# A nanobody against a KOW domain-containing protein

Target, a KOW domain-containing protein from Blastocystis: MVKCLKSGKVVILTAGKYAGKKAVIVKVNEEGDGKYKFPYAVVCGVARPPRKVYTKMSEKAVAKRTSMRVFTKVVNLQHFMPTRYNVEFDFSALPAKEVAPEEKKAALKKIAQTFQQSYLKQNEITKERTKAGVAYLFKKLHF

Starting nanobody: QVQLQESGGGLVQPGGSLRLSCAASGTIVSENLMGWYRQAPGKERELVASITKYAGVYYAESVEGRFTISRDNVKNTLYLQMNSLKPEDTAMYYCRDRNSNSWGQGTQVTVSS

Here is the predicted structure of the unmutated complex.
């Protein structure tokens, strides 16, 4: 239950280009398929976390400091560490199959905007577990 | 060679509990993607639960909340705690090391009134 691999679970990638980055499980395929012959998850993660903002800042400064670079990746289930944190995001903008780079970029831009709004409005989240997950997802990891 | 030996199956009444064990040799349970599968008569074998090396767990919808997968790294043993058992849980249960694609011989679980 705490570490159940489901949509919304916050994970830390342990391998690949984004090793050490936090991501959210979009879906899990325990069976593998013709394209991926191993059990995998599709994840959507934060390549660059947002910076802190204050009430005095202009809207332009806030937008710049909280802009995020996000990524999506198919990850072997053995290549991430699940955390106790869960979040609730709508990932329907992500295409189900491989698409042109411009279409993928547009989908990721929409997800980045969703992440940005969640970060900015995290105090409006009423469900405490979700609020904690959002705070954790966007927190910079210190090594 | 990987060897997996299941135990703990048996006959139990509906609502009862069983704990299955899978003793492993030739592989390290804590380093692999381990799973429990089951096959009922006339049905295809299905994944019931799995656990990753980082202790991420997956459960089939039909068993979630009732079954718990776990492991003991010292004993190199995989477990399946099965609670609130139902007649539809009746099946041969298999342990699988998904990294080597190795299977045990199975242990029978029968749930009947």
């Amino acid at each position: 239950m705490v570490k159940c691999l489901k949509s919304g679970k916050v994970v830390i990638l342990t391998a690949g280009k984004y090793a050490g980055k936090k991501a959210v499980i979009v879906k899990v395929n325990e069976e593998g398929d013709g394209k991926y012959k191993f059990p995998y998850a599709v994840v959507c993660g934060v390549a660059r976390p947002p910076r802190k903002v204050y009430t005095k800042m202009s809207e332009k400064a806030v937008a710049k400091r909280t802009s995020m670079r996000v990524f999506t990746k198919v990850v072997n289930l053995q290549h991430f560490m699940p955390t106790r944190y869960n979040v609730e995001f709508d990932f329907s903008a992500l295409p189900a199959k491989e698409v042109a780079p411009e279409e993928k970029k547009a989908a990721l831009k929409k997800i980045a905007q969703t992440f940005q709004q969640s970060y900015l409005k995290q105090n409006e989240i009423t469900k405490e577990r979700t609020k904690a997950g959002v705070a954790y997802l966007f927190k910079k990891l210190h090594f | 060679q990987v060897q997996l030996q299941e135990s703990g199956g048996g006959l139990v009444q509906p609502g009862g509990s069983l704990r299955l064990s899978c003793a492993a040799s030739g592989t390290i349970v804590s380093e692999n993607l381990m799973g429990w599968y089951r096959q009922a008569p006339g049905k295809e074998r299905e994944l019931v639960a799995s656990i990753t090396k980082y202790a991420g767990v997956y459960y089939a919808e039909s068993v979630e909340g009732r079954f718990t997968i776990s492991r003991d790294n010292v004993k190199n043993t995989l477990y399946l705690q099965m609670n609130s058992l139902k007649p539809e849980d009746t099946a041969m249960y298999y342990c699988r090391d998904r990294n080597s694609n190795s299977w045990g011989q199975g242990t029978q679980v029968t749930v009947s009134s």

The site combines target strand residues V28 and F80 to P82 with loops bearing K3 to K6, T14, E30, P39, L77 and Q78. In the binder's CDR2, Y54 rests against target T14, Q78, F80 and M81, while V57 forms backbone-to-backbone hydrogen bonds with target K3 and L5. In CDR3, R98 forms a salt bridge with target E30.

Numbering is sequential along each chain rather than by an antibody scheme, and edits always refer to the binder. All structures and outcomes are computed predictions, with no measurements behind them.

## Trial 1

With L33→I, Y54→A and Y58→F, the binder is predicted to grip worse than the starting design, which remains the running best. It adopts a different pose, with I33 against target E88, A54 against target F89, and F58 against target D90, S92 and A93. Removing the ring at position 54 may release an anchor for the original pose.

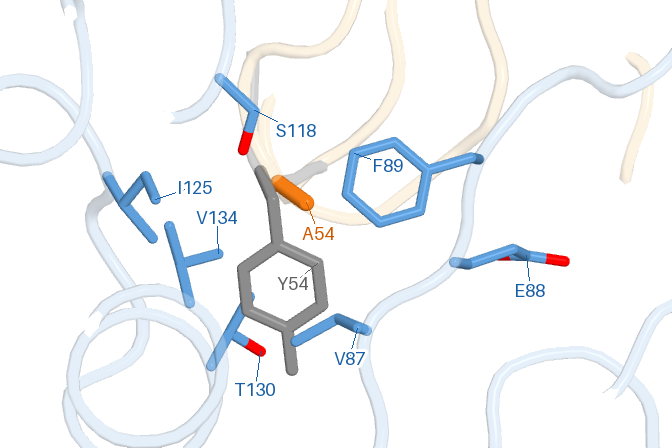
Y54→A near target E88, F89 and S118, with the old binder laid onto the new pose, the old side chain gray, the new orange and target residues blue. Each close-up shows one of several predicted models, with close polar atoms joined by dashes; the text counts only contacts that most of the models share.

## Trial 2

The variant Y54→L, V57→A shows a large loss in predicted affinity, and no reliable pose emerges. Leucine lacks the flat face that met target F80 and M81. Alanine could still make backbone hydrogen bonds, but it favors an extended chain less than valine and offers target C4 less surface.

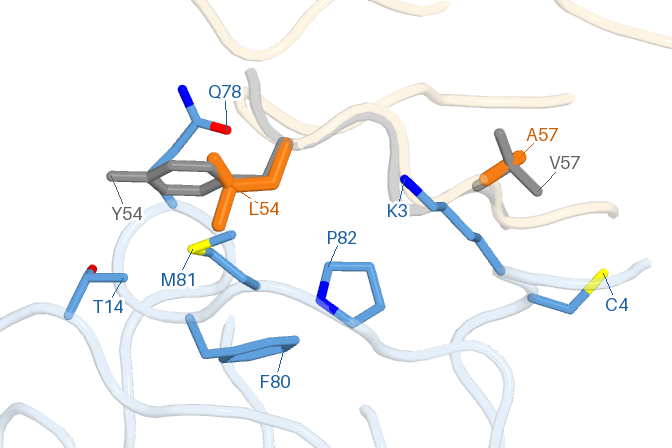
Y54→L and V57→A laid onto the earlier pose, near target K3, C4, F80 and M81.

## Trial 3

Together, L33→Q, Y54→I and R98→S are expected to be highly detrimental to binding. The binder's placement becomes uncertain. Serine cannot replace arginine's salt bridge to target E30, so a charge pair and an aromatic contact are probably lost at once.

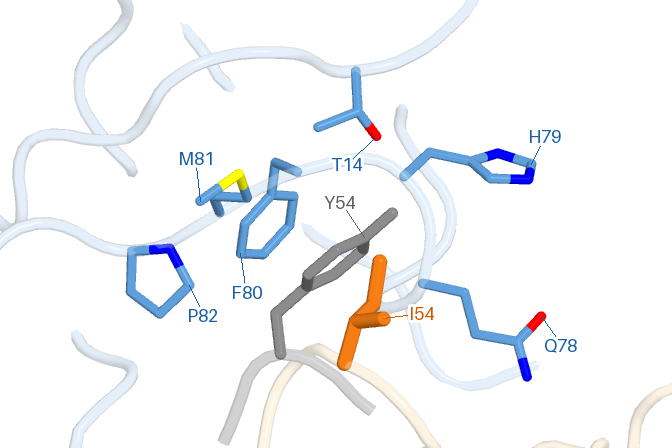
Y54→I beside target T14, Q78, F80 and M81.

## Trial 4

With E31→I, G56→H and Y58→R, the modelled grip is far weaker, and the pose is unresolved. Binder G56 only brushed target K3, L5 and P82, but it adjoins the paired backbones, where histidine may not fit. Any attraction between the new arginine and target E30 fails to rescue the combination.

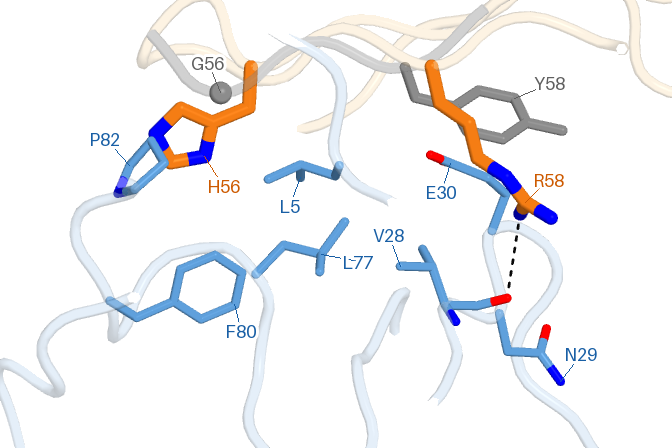
G56→H and Y58→R among target L5, V28, E30 and P82.

## Trial 5

The variant N32→S, G56→Q, Y58→W suffers a large drop in computed affinity and has no dependable pose. Binder N32 had only grazed target Q78, so crowding seems the likelier cause, whether from glutamine replacing glycine or from a larger ring beside target E30.

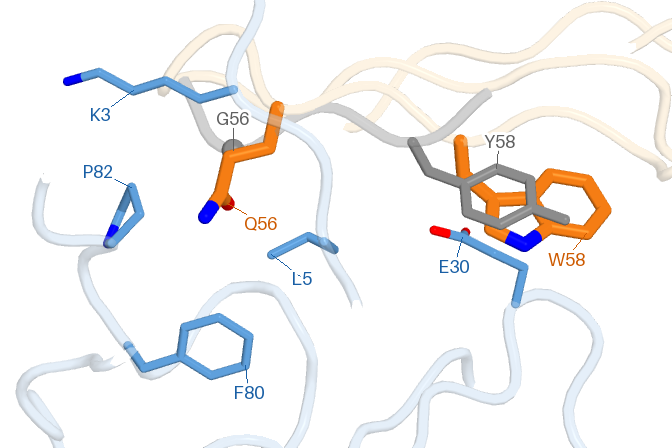
G56→Q and Y58→W near target K3, L5, E30 and P82.

## Trial 6

The edits T52→V, G56→W and Y59→F are predicted to harm binding severely, leaving no clear pose. Binder T52 and Y59, which touched target L77 and C4 respectively, each lose a hydroxyl but roughly keep their shape. The bulky tryptophan is the stronger suspect, though its effect is not isolated.

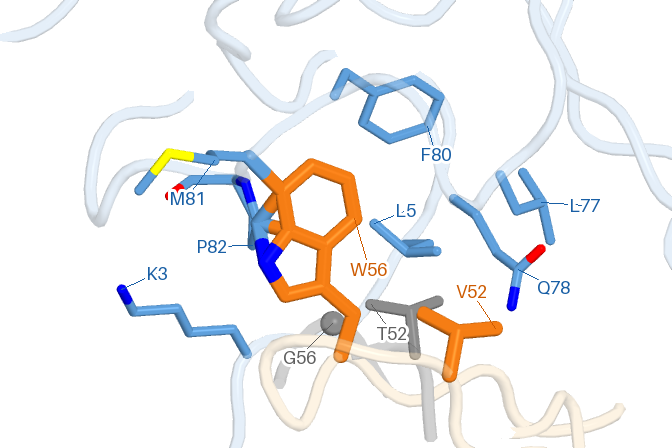
G56→W and T52→V near target L5, L77, F80 and P82.

## Trial 7

With Y54→M and R98→Q, the binder is expected to hold the target far less well, and it cannot be placed reliably. Methionine substitutes a flexible chain for a rigid ring. Glutamine can donate hydrogen bonds but has no charge to complement target E30.

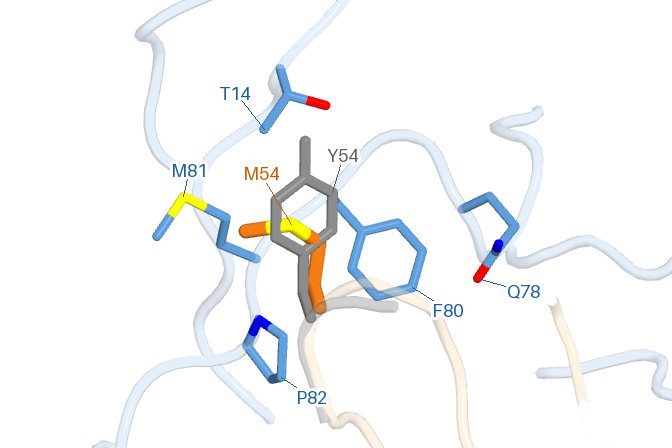
Y54→M laid onto the earlier pose, beside target T14, Q78, F80 and M81.

## Trial 8

The variant L33→P, Y54→W, Y58→M loses heavily in predicted affinity. W54 keeps tyrosine's partners and adds a hydrogen bond to the backbone of target Q78, M58 touches target V28 and E30, and binder R98 gains a salt bridge to target E31. However, P33 gives up target P39, and binder Y59 leaves target C4. These contacts do not explain so large a loss; proline may strain the backbone.

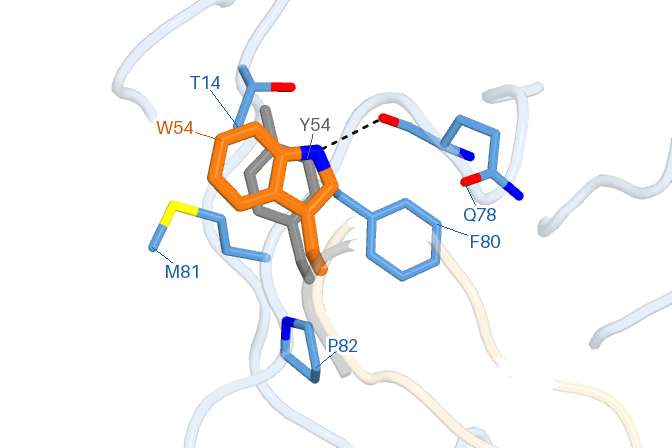
Y54→W against target T14, Q78, F80 and M81.

## Trial 9

Combining Y54→L, A55→T and Y58→N is computed to be strongly unfavorable for binding, and no convincing pose remains. Two aromatic contacts are removed, while a branched threonine replaces an alanine that skimmed target K3 and P82. Lost packing and crowding are both plausible.

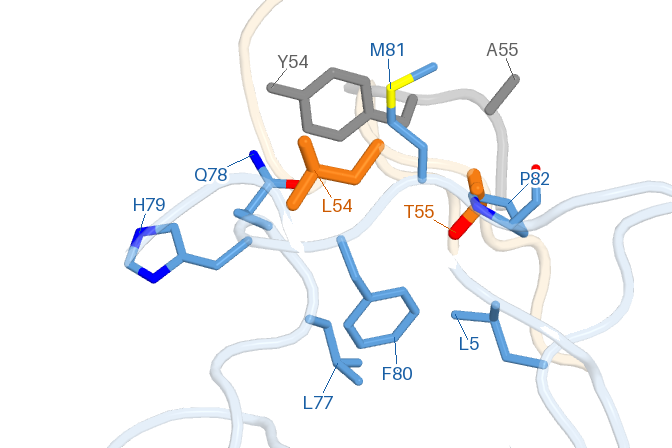
Y54→L and A55→T laid onto the earlier pose, near target Q78, F80 and P82.

## Trial 10

With L33→S, K53→G and Y54→F, the predicted grip is much poorer and the pose uncertain. Phenylalanine preserves the ring, but serine offers target P39 little nonpolar surface. Glycine may also loosen the stretch of backbone that hydrogen-bonded to target Q78, so the value of tyrosine's hydroxyl remains unknown.

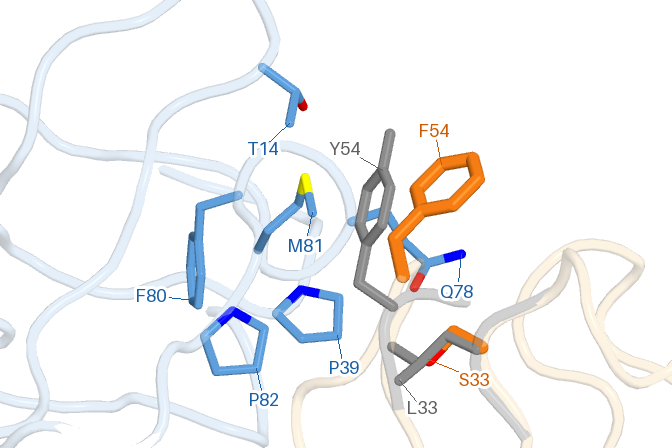
Y54→F and L33→S laid onto the earlier pose, near target P39, Q78 and F80.

## Trial 11

The variant G56→P, Y59→S shows a steep fall in modelled affinity and no settled pose. Proline restricts the backbone where glycine allowed freedom, perhaps disrupting the neighboring hydrogen bonds to target K3 and L5. Serine removes the ring that met target C4. The starting design is still the running best.

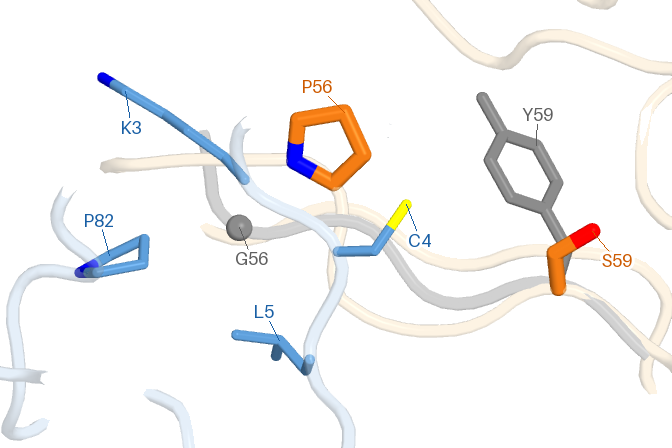
G56→P and Y59→S laid onto the earlier pose, beside target K3, C4, L5 and P82.

## Trial 12

Together, Y59→Q and R98→K are predicted to benefit binding, and both enter the running best. Lysine retains arginine's salt bridge to target E30 and its hydrogen bond to that residue's backbone. It gives up target P39 but adds a salt bridge to target E31, which binder Y37 and L47 now also engage.

Q59 has no persistent contact, and binder V57 shifts its packing from target C4 to V2. Fuller engagement of the two glutamates plausibly explains the gain, although neither edit is tested alone.

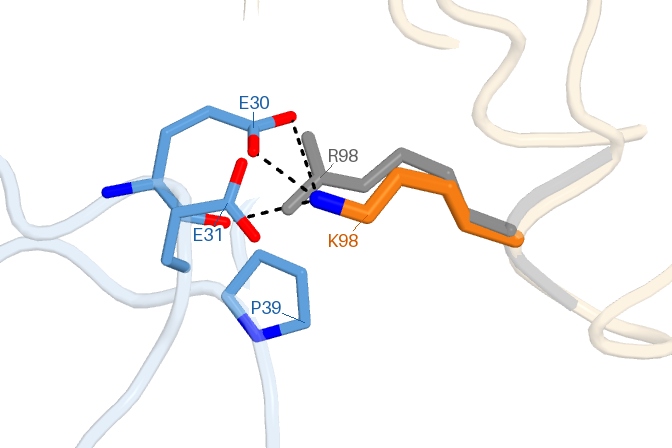
R98→K beside target E30, E31 and P39.

## Trial 13

With E31→R, N32→Y and Y58→V, the binder is predicted to grip better again, and all three edits are carried forward. Where Y58 lay against target V28 and E30, valine also meets target L5, suggesting a better nonpolar fit. Binder Y37 gains a hydrogen bond to target E30, while binder L47 loses target E31.

R31 keeps the backbone hydrogen bond to target Q78, and Y32 remains marginal. These edits may still contribute, for example through a more positive overall charge.

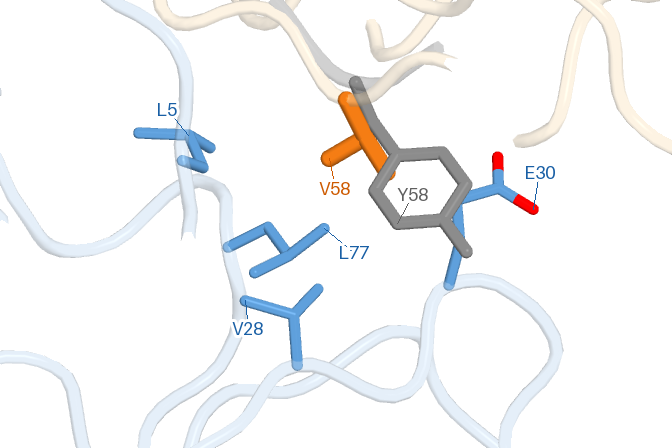
Y58→V among target L5, V28, E30 and L77.

## Trial 14

The variant L33→A, V58→Y, K98→H has far lower computed affinity than the new running best and lacks a reliable pose. Alanine shortens the side chain facing target P39, and tyrosine may forfeit the contact with target L5. Histidine, mostly uncharged at neutral pH, is probably a poor partner for target E30 and E31.

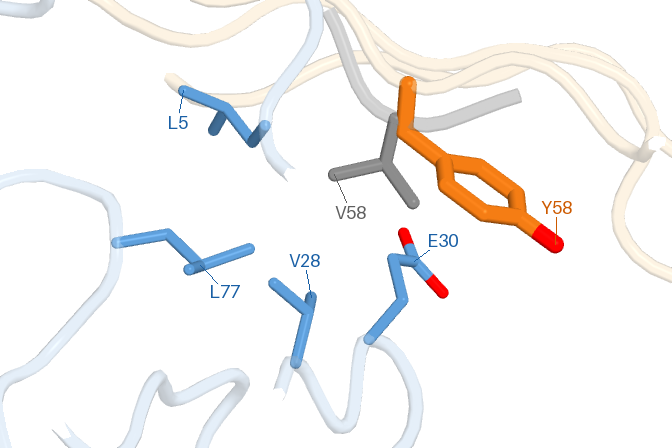
V58→Y laid onto the earlier pose, near target L5, V28 and E30.

## Trial 15

The edits T52→H, G56→E and K98→R are expected to weaken binding greatly, and the placement is uncertain. Arginine was compatible with the starting pose, so its return seems an insufficient explanation. Histidine may crowd target L77, and glutamate puts bulk and charge where glycine sat.

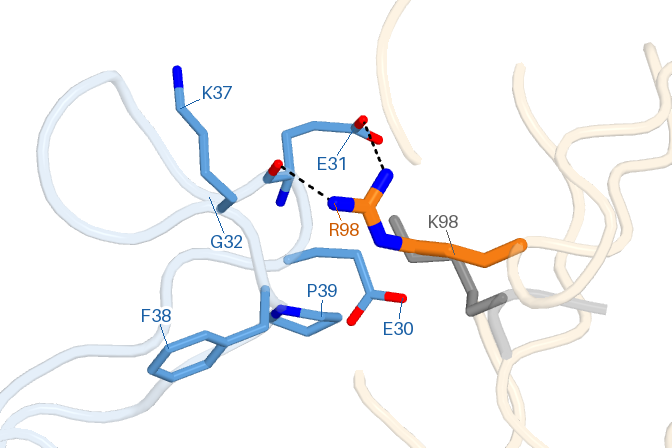
K98→R near target E30, E31 and P39.

## Trial 16

With T52→D, A55→G and R96→H, the modelled hold is far weaker, with no well-defined pose. Binder R96 formed a salt bridge to target E31 that histidine is unlikely to maintain. Aspartate brings charge beside the nonpolar target L77, and another glycine may slacken CDR2.

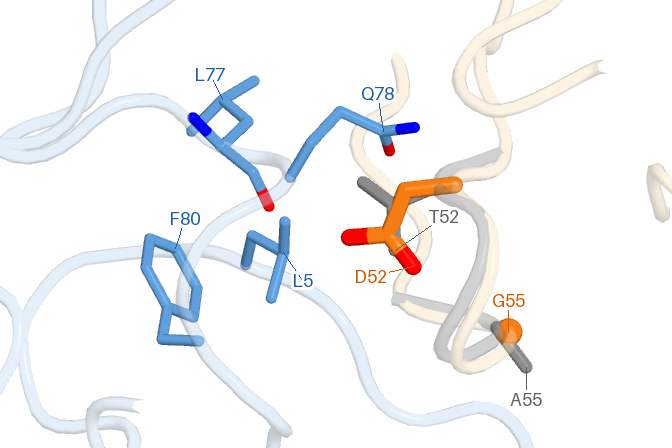
T52→D and A55→G laid onto the earlier pose, near target L5, L77, Q78 and F80.

## Trial 17

The variant K53→Y, G56→M shows a large loss in predicted affinity, and its pose is unresolved. Binder K53 lay against target Q78 and hydrogen-bonded to it through the backbone. Tyrosine could in principle keep that bond, while methionine fits the recurring suggestion that position 56 has little room.

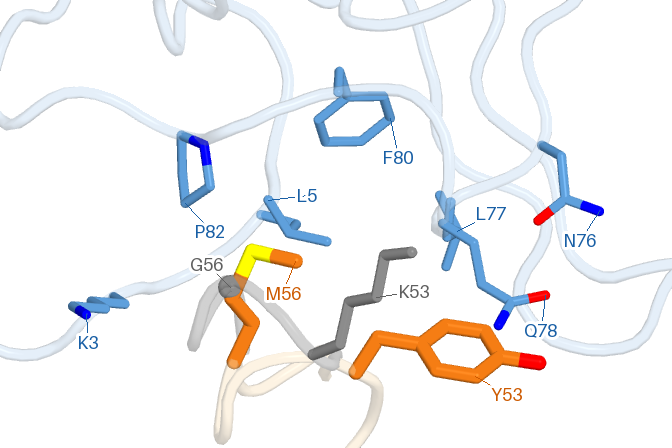
G56→M and K53→Y near target K3, L5, Q78 and P82.

## What the target asks of a binder

The overall best is the design from trial 13, carrying E31→R, N32→Y, Y58→V, Y59→Q and R98→K. It is predicted to bind far better than the start, with a confidently modelled interface.

Final nanobody: QVQLQESGGGLVQPGGSLRLSCAASGTIVSRYLMGWYRQAPGKERELVASITKYAGVVQAESVEGRFTISRDNVKNTLYLQMNSLKPEDTAMYYCRDKNSNSWGQGTQVTVSS

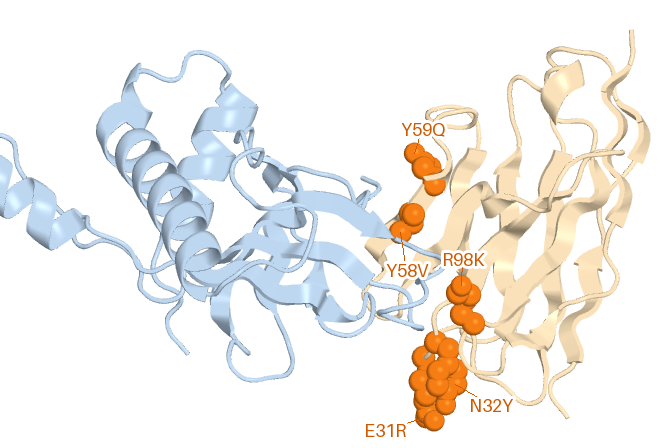
The final complex, with the target pale blue, the binder pale orange and side chains that differ from the start as orange spheres.

The predictions favor positive charges and hydrogen-bond donors around target E30 and E31, supplied by binder K98, R96, Y37 and S50. Binder E64 adds a salt bridge to target K6, and the backbones of binder R31 and K53 hold target Q78.

They also favor a closely fitted CDR2: tyrosine at 54 against target T14, Q78, F80 and M81, glycine at 56, V57 paired with the target backbone, and a compact valine at 58 against target L5 and V28. Binder T52 and L33 cover target L77 and P39, respectively.

The predictions argue against replacing binder G56 or Y54, enlarging V58, or removing the charge at 96 or 98. Because every trial combines edits, these preferences remain inferences, best supported at positions 54 and 56, where many different replacements accompany predicted losses.